# Nanobody variants against a halobacterial aldo/keto reductase

Target sequence: MTELPPVGIGTWENTDPEACANAVQTALEMGYRHVDTADIYGNEEHVGAGIARADVDREAFVLASKAHTQATGLTYDAVIETAEQSLDRLGVDALDLFYVHWPTGEYDAEETLPAFDELVADGLIREVGVSNFTPELVEEAMDVLDAPLFANQVEMHPLLQQAELVAHAQAHDYYLVAYSPLARGDVFEVPELNEIADKHGVSEAQVSLAWLRSKDNVVAIPKATSRAHIEDNYASLDLELDEEDIATIDGIEREDRHLDFDTAPWN

Starting nanobody sequence: EVQLVESGGGLVQPGRSLTLSCAASGSMSINKEFGWYRQAPGKQRELVAAILFGITDSADSVKGRFTISRDNAKNSIYLQMNSLRPEDTALYYCARLTDGEQREDYWGQGTQVTVSS

Predicted complex (target, then binder):
């Protein structure tokens, strides 16, 4: 069973060839073992260049990508084509984790998900994930898939705590992968996080990431491009929040969801 | 890096339509999030509509009436506003929204829409 490292590097919006490749190389050589991209990001070739440059064996880390309805698509054949194209752009023989990016547009559990099972059987992907799924959609996917459902990737941070999905992931034994775990920088403006960061002498980014890690089955994929931010996010693995810290963050009731499309399954 | 210039605002009668345009000076791609926001006098700025990956979001108050779209070849984002109401009166802003370690959203200067008899 693949273990998903608790802090990975997200690559959304990192589309400059050298900046993207350098960020991925830097993260891997620093100790990151989880790299996240997608077909629609337009950067898989650059992520692949960073992987090729890094002094880390391909088998030592988890490489994830995603199939998006607005890219090649989510029909059975489109999913197969997407995986093959992603492998080619990344320069690898297999993905460790491949997601349905959104359950919208062409997504149809009975059409889309059997293609993921075929990719597993063919050895092109190892683990199947979904992204932006509700508990009901996850359960439907589990019923349709032959392969185990490995992960659900969702927006999650101190201002969108996802308590229902956390409990669901723990009960059904899959990873909940937090995207935008720094709330697009809002973590630096949250008084509760400022106070805890001051207490421990660390950044609010580290506090957010350590809080996410405190939840069983939860991992995070913060985006960063500078070495300083990549290092800062990685250093969160050494931060130990006490029970009072966690209770304070858990007690934040105000919510701010950043990706909230009309067609999202929770609307 | 990114400059945003709104146009197309004006005075319009209730029930009529108006199209706002936003010219972006930077590269546009499907993986860049853009939005329209508005601010009525004495109120906080609120999201009207957003677009990312070709998928759109809109506020409940404008659903079915307002549509965001983008034309990457023209580096432009549009807001089609139909069935306008007096409560739609506001300064409308185009925004480029970002994710990451630090919030670096880019905003235009705004274009005024006034819905009145």
């Amino acid at each position: 069973m693949t273990e998903l490292p608790p802090v990975g590097i997200g690559t959304w919006e990192n589309t400059d060839p050298e900046a993207c490749a350098n960020a991925v190389q830097t993260a891997l050589e620093m100790g990151y073992r989880h790299v996240d991209t997608a077909d629609i990001y337009g950067n898989e070739e650059h992520v692949g260049a960073g992987i090729a440059r890094a002094d880390v064996d391909r088998e030592a880390f988890v490489l994830a990508s995603k199939a998006h309805t607005q890219a090649t698509g989510l029909t059975y054949d489109a999913v197969i084509e997407t995986a093959e194209q992603s492998l080619d752009r990344l320069g690898v023989d297999a993905l460790d984790l491949f997601y349905v990016h959104w359950p919208t547009g062409e997504y149809d559990a009975e059409e889309t998900l059997p293609a993921f099972d075929e990719l597993v059987a063919d050895g092109l992907i190892r683990e199947v994930g979904v992204s932006n799924f509700t508990p009901e959609l996850v359960e439907e996917a589990m019923d349709v898939l032959d392969a185990p459902l490995f992960a659900n990737q969702v927006e999650m941070h101190p201002l969108l705590q996802q308590a229902e999905l956390v409990a669901h992931a723990q009960a059904h034994d899959y990873y909940l992968v937090a995207y935008s775990p720094l709330a697009r920088g809002d973590v630096f403006e949250v008084p509760e996080l400022n106070e805890i960061a001051d207490k421990h002498g660390v950044s609010e980014a580290q506090v957010s990431l350590a809080w996410l890690r405190s939840k069983d089955n939860v991992v995070a994929i913060p985006k960063a491009t500078s070495r300083a931010h990549i290092e800062d996010n990685y250093a969160s693995l050494d931060l130990e929040l006490d029970e009072e810290d966690i209770a304070t963050i858990d007690g934040i009731e105000r919510e701010d969801r950043h990706l909230d499309f009309d067609t999202a399954p929770w609307n | 890096e990114v400059q945003l210039v709104e146009s197309g605002g004006g005075l319009v009668q209730p029930g009529r339509s108006l199209t706002l345009s936003c010219a972006a000076s930077g590269s546009m791609s499907i993986n860049k999030e853009f939005g329209w926001y508005r601010q009525a006098p004495g109120k906080q700025r609120e999201l009207v509509a957003a677009i990312l990956f070709g998928i759109t979001d809109s506020a409940d108050s404008v659903k079915g009436r307002f549509t965001i779209s983008r034309d990457n070849a023209k580096n432009s984002i549009y807001l089609q506003m139909n069935s306008l109401r007096p409560e739609d009166t506001a300064l409308y802003y185009c925004a480029r929204l970002t994710d990451g370690e630090q919030r670096e959203d880019y905003w235009g200067q705004g274009t005024q829409v006034t819905v009145s008899s």

The target is an aldo/keto reductase from Halobacteria, related to diketogulonate reductase. The site lies mostly in loops and mixes aromatic target residues (Trp12, Tyr41, Trp102, Phe188, Phe261) with charged ones (Glu13, Arg184, Asp186, Lys223, Asp232, Asp262). Numbering is sequential along each chain and follows no antibody scheme. All structures and binding outcomes here are computed, not measured.

Candidate 1. With Ser58 to His in CDR2, the modelled complex seems far more tightly bound. The starting nanobody has no reliable pose, whereas His58 hydrogen-bonds to target Asp262 through both backbone and side chain, plausibly anchoring the loop. This candidate becomes the parent sequence, the best design so far, on which further swaps are made.

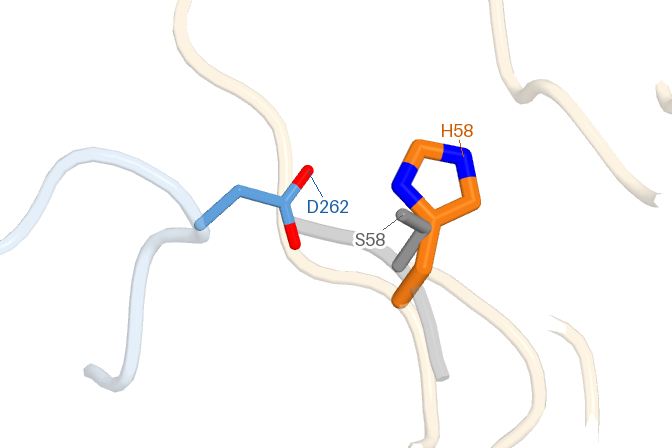
Ser58 to His beside target Asp262, with the old side chain gray, the new one orange and the target blue. These views use one predicted model apiece and draw its polar contacts as dashes; the discussion ignores those that don't recur across predictions.

Candidate 2. Under Asn31 to Val in CDR1 and Phe53 to Trp in CDR2, predicted binding is far worse. In the parent, Asn31 hydrogen-bonds to target Trp12 and Tyr41, while Phe53 rests against target Trp12, Ile40, Tyr41 and His68. The variant cannot be placed reliably; lost polarity, added bulk or both may be responsible.

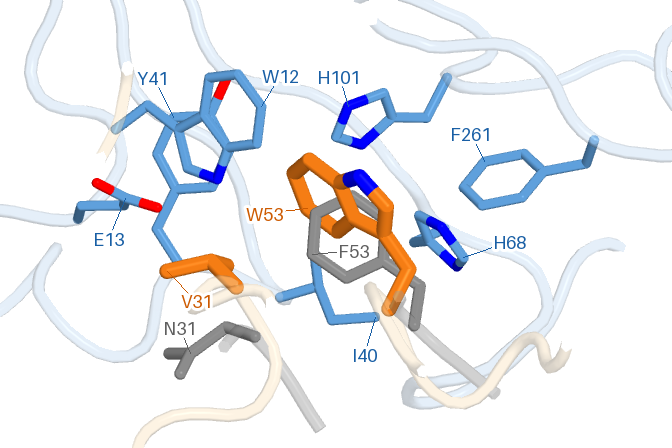
Asn31 to Val and Phe53 to Trp near target Trp12, Ile40, Tyr41 and His68.

Candidate 3. If the swap is Glu33 to Tyr in CDR1, the nanobody is expected to bind much less strongly. Glu33 forms a salt bridge with target Arg184, which a neutral, bulkier tyrosine cannot replace. That may be why no dependable pose emerges.

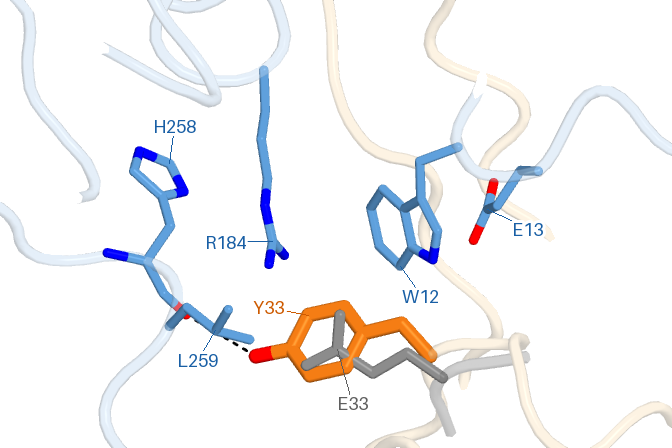
Glu33 to Tyr near target Trp12, Glu13 and Arg184.

Candidate 4. Computed affinity after Glu101 to Gln in CDR3 stands above that of the parent sequence. Glu101 hydrogen-bonds to target His229 and Asn233; Gln101 bonds to target Asp232 and Asn233 and adds packing against target Phe188 and Ala205. A neutral amide probably suits the neighboring aspartate better than another negative charge does. Elsewhere, binder Lys32 gains hydrogen bonds to target Glu13 and Thr15, while binder Arg96 loses its salt bridge to that glutamate. The swap is kept.

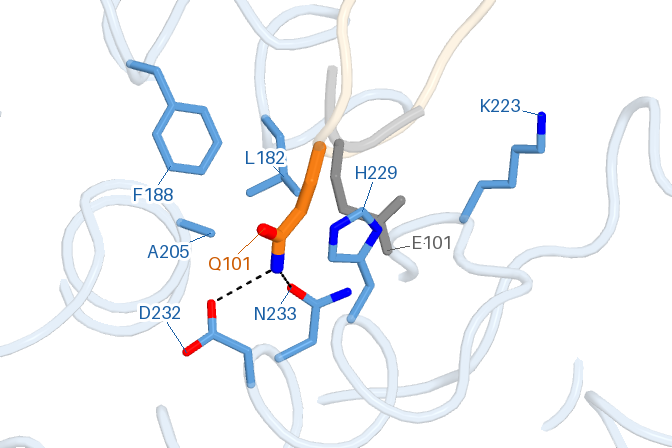
Glu101 to Gln among target Phe188, His229, Asp232 and Asn233.

Candidate 5. The Ile55 to Met variant, altered in CDR2, is predicted to bind more strongly than the parent sequence. Ile55 touches target Gln70 and Phe261, whereas Met55 meets target His68, Trp102, Thr104 and Phe261. The longer, unbranched side chain appears to reach further among these rings, and it is carried forward.

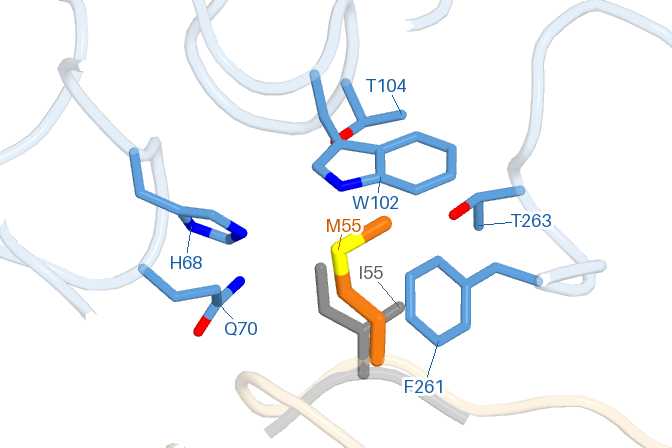
Ile55 to Met among target His68, Gln70, Trp102 and Phe261.

Candidate 6. With Glu33 to Ser in CDR1 and Thr56 to Arg in CDR2, the modelled complex seems far more loosely bound. Ser33 still touches target Trp12, but the salt bridge to target Arg184 is gone. Arg56 keeps the backbone pairing with target Asp262 but lacks threonine's side-chain hydrogen bond. Either loss could matter.

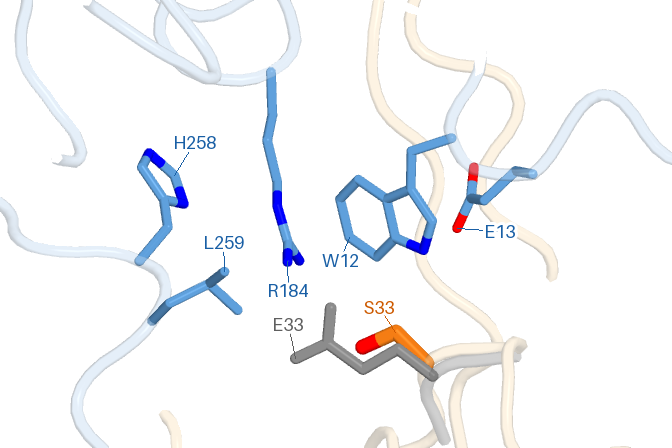
Glu33 to Ser near target Trp12 and Arg184.

Candidate 7. Under Leu52 to Trp in CDR2, computed binding is much worse. Leu52 lies against target Trp12, Leu259 and Phe261, and the variant finds no convincing pose. The indole ring is probably too large for this space.

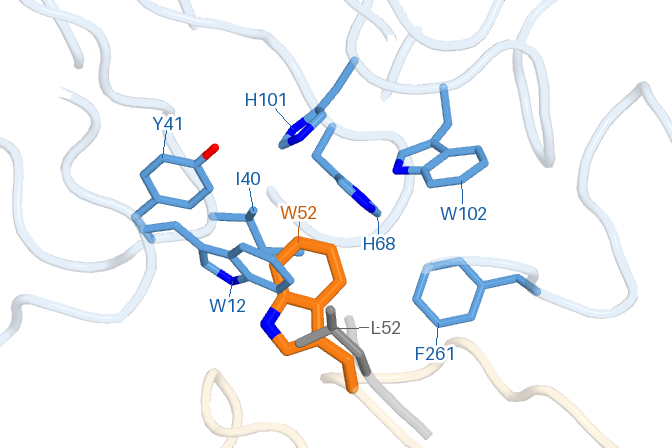
Leu52 to Trp near target Trp12, Trp102 and Phe261.

Candidate 8. If CDR3 carries Asp99 to Glu and Gln101 to Tyr, the nanobody is expected to bind more strongly. Glu99 keeps hydrogen bonds to target Ser180 and Lys223, drops that to target Glu13, and turns simple contact with target Arg184 into a salt bridge, perhaps through its longer reach. Tyr101 gives up the hydrogen bond to target Asn233 and keeps that to target Asp232, while packing against both and pairing backbones with target Lys223. Binder Arg103 gains a backbone bond to target Arg184, although binder Lys32 and Gly100 lose bonds to the target backbone. The swaps' contributions cannot be separated, and both enter the parent sequence.

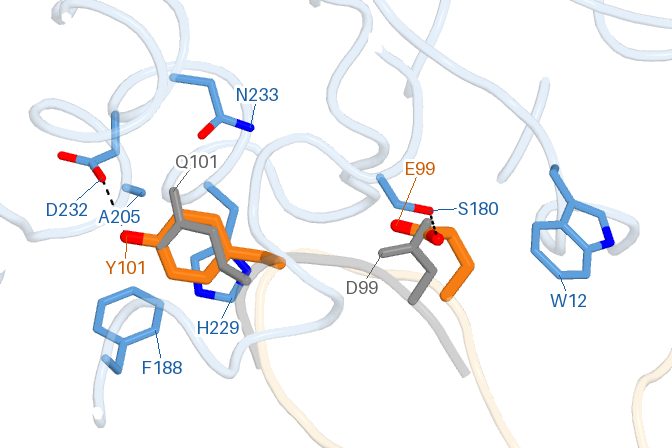
Asp99 to Glu and Gln101 to Tyr with target Trp12, Ser180, Phe188 and Asp232.

Candidate 9. Predicted affinity after Leu52 to Ala and Tyr101 to Gln falls below that of the parent sequence. Ala52 retains target Phe261 but no longer reaches target Trp12. Gln101 loses the packing against target Asp232 and Asn233 and the backbone bond to target Lys223. The smaller side chains may leave the interface underfilled.

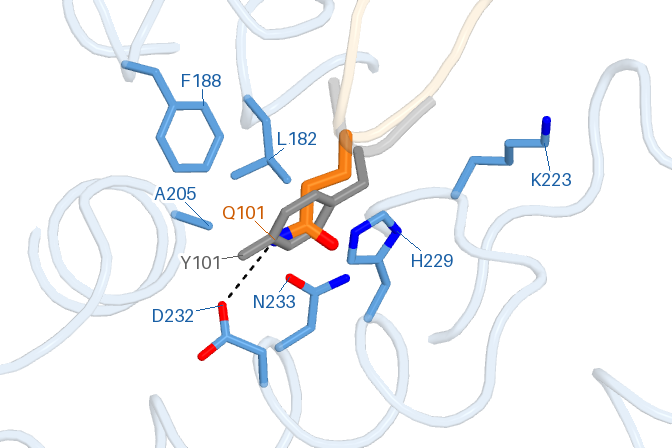
Tyr101 to Gln near target Lys223, Asp232 and Asn233.

Candidate 10. The variant with Phe53 to Leu in CDR2 and Arg103 to Phe in CDR3 is predicted to bind far more weakly than the parent sequence. Leu53 loses contact with target Trp12 and Tyr41. Arg103 has a salt bridge to target Asp186 and hydrogen bonds to target His258 and Arg184, whereas Phe103 merely leans on target Lys223. Binder Tyr101 also loses contacts, so the damage may be spread across both loops.

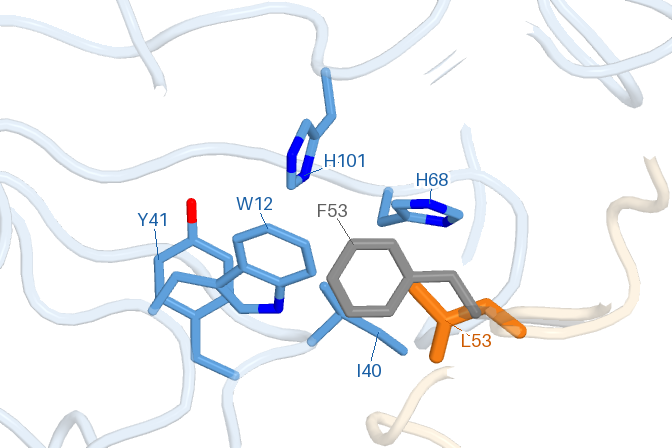
Phe53 to Leu among target Trp12, Ile40, Tyr41 and His68.

Candidate 11. With His58 to Pro, the modelled complex seems more loosely bound. Proline, which has no hydrogen-bond donor, touches target Asp262 without histidine's bonds to it. Binder Thr56 also loses a hydrogen bond there. Binder Asp57 no longer sits close to that like charge, but the relief apparently does not compensate.

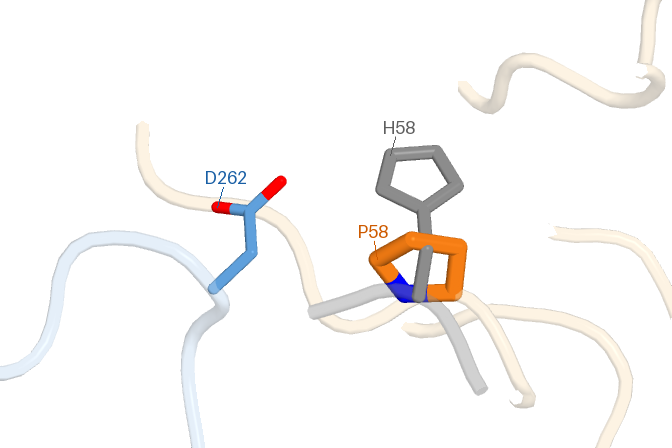
His58 to Pro beside target Asp262.

Candidate 12. Under Met55 to Leu and Tyr101 to Gln, predicted binding is worse. Leu55 keeps target Phe261 but misses target His68 and Trp102, consistent with a need for methionine's reach. Gln101 gains hydrogen bonds to target His229 and Asn233 but packs less widely, and both it and binder Arg103 lose backbone pairing with the target. Neither swap can be blamed alone.

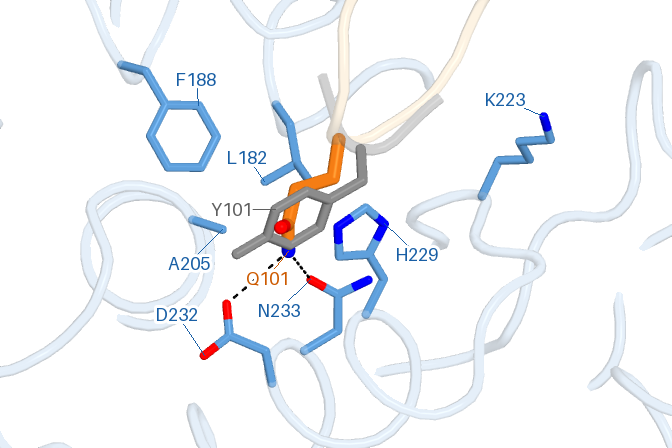
Tyr101 to Gln near target His229, Asp232 and Asn233.

Candidate 13. If the swap is Gln102 to Arg in CDR3, the nanobody is expected to bind about as strongly as before. Gln102 only grazes target Arg184, Gly185 and His229. Arg102 reaches target Phe188, while binder Tyr101 loses its backbone bond to target Lys223, possibly an even trade. The parent sequence stays unchanged.

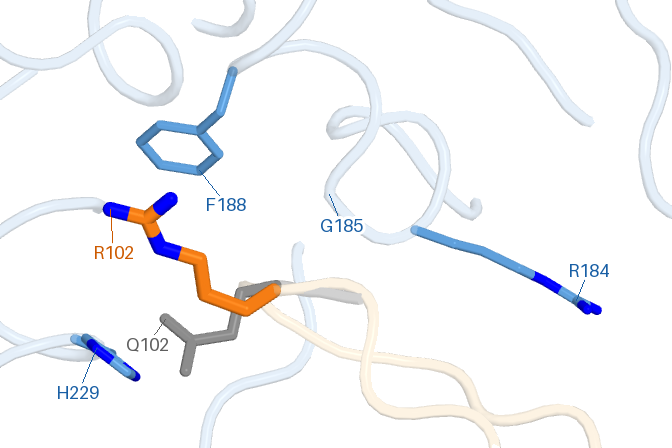
Gln102 to Arg near target Arg184, Gly185, Phe188 and His229.

Candidate 14. Computed affinity after Met55 to Val and Arg103 to Ile stands far below that of the parent sequence. No trustworthy pose remains to show why. Valine may be too short to reach target His68 and Trp102, and isoleucine cannot form arginine's salt bridge to target Asp186.

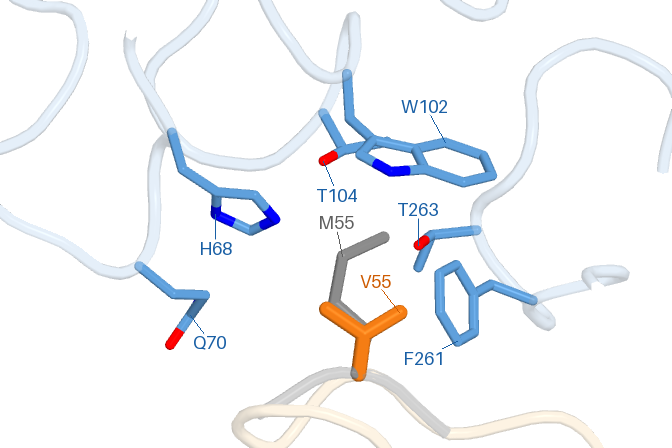
Met55 to Val, laid onto the parent's pose, near target His68, Trp102 and Phe261.

Candidate 15. The variant with His58 to Tyr and Arg103 to Leu is predicted to bind much more weakly than the parent sequence. Tyr58 only brushes target Asp262, and Leu103 abandons target Arg184, Asp186 and His258 for marginal contact with target Lys223. Binder Thr56 and Tyr101 also lose hydrogen bonds, suggesting that both loops loosen.

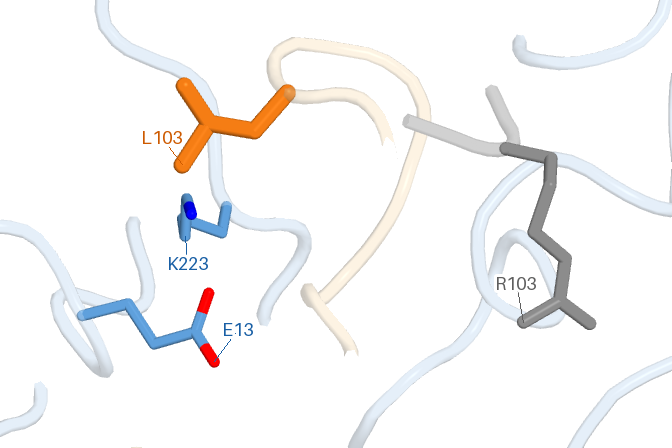
Arg103 to Leu near target Glu13 and Lys223, with the parent laid onto the new pose.

Candidate 16. With Tyr101 to Gln and Arg103 to Leu, the modelled complex seems far more loosely bound. Gln101 again trades packing and a backbone bond for side-chain hydrogen bonds. Leu103 sits against target Arg184 and Gly185 without any of arginine's polar contacts. Candidates 9 and 12 share the glutamine swap and suffer less, which points to the loss of Arg103 without isolating it.

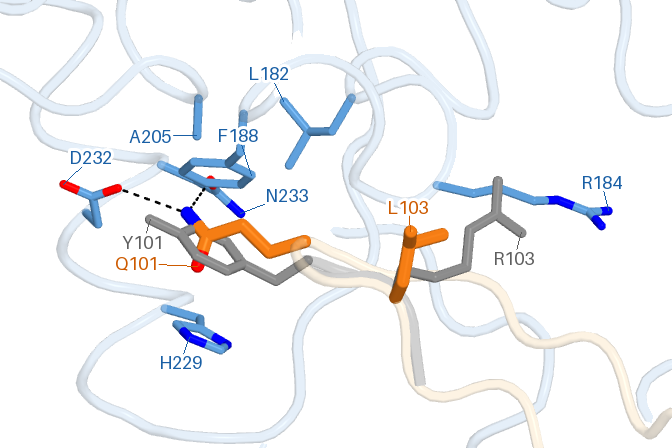
Tyr101 to Gln and Arg103 to Leu near target Arg184, Phe188, His229 and Asp232.

Candidate 17. Under Thr98 to Val in CDR3, predicted binding is essentially unaffected. Both side chains scarcely meet target Glu13 and Arg184, so the hydroxyl seems dispensable. Binder Arg103 gains contact with target Arg184, while binder Tyr101 loses its backbone bond to target Lys223. The swap is not kept.

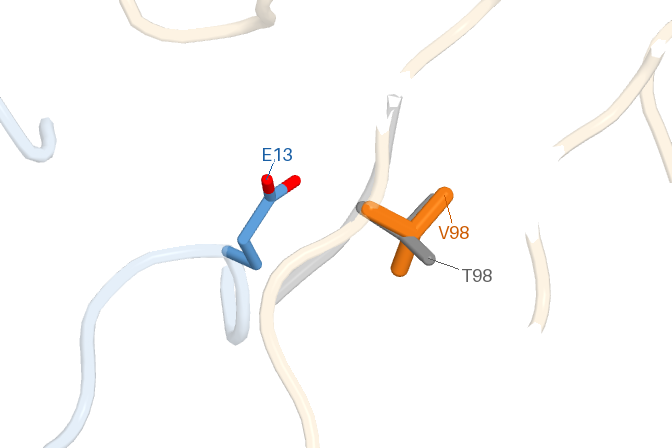
Thr98 to Val beside target Glu13.

The best design overall is candidate 8, which is predicted to bind far better than the start and has a confidently modelled interface. Its net swaps are Ile55 to Met, Ser58 to His, Asp99 to Glu and Glu101 to Tyr.

Final nanobody sequence: EVQLVESGGGLVQPGRSLTLSCAASGSMSINKEFGWYRQAPGKQRELVAAILFGMTDHADSVKGRFTISRDNAKNSIYLQMNSLRPEDTALYYCARLTEGYQREDYWGQGTQVTVSS

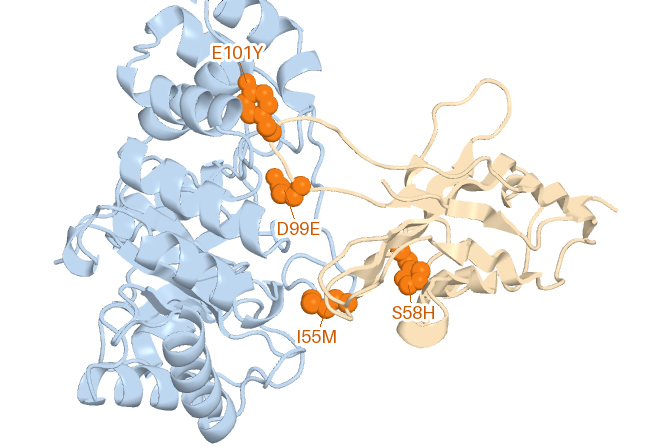
The final complex, with the target pale blue, the binder pale orange and the side chains that differ from the start as orange spheres.

The predictions favor a binder that fits hydrophobic CDR2 side chains closely against the target's aromatic residues: leucine at 52, phenylalanine at 53 and a long, flexible methionine at 55. Beside them, binder Thr56 and His58 supply hydrogen bonds to target Asp262. Complementary charges are also favored, with binder Glu33 and Glu99 facing target Arg184 and binder Arg103 facing target Asp186. Binder position 101 does best with a neutral hydrogen-bond donor for target Asp232, probably tyrosine, while positions 98 and 102 tolerate the swaps tried.

The predictions disfavor tryptophan at binder position 52, proline at 58, a negative charge at 101 and loss of the acid at 33. On the weaker evidence of paired swaps, they also argue against hydrophobic residues at 103, smaller or branched replacements for the parent's residues at 52 and 55, and changes to binder Asn31, Phe53 or Thr56.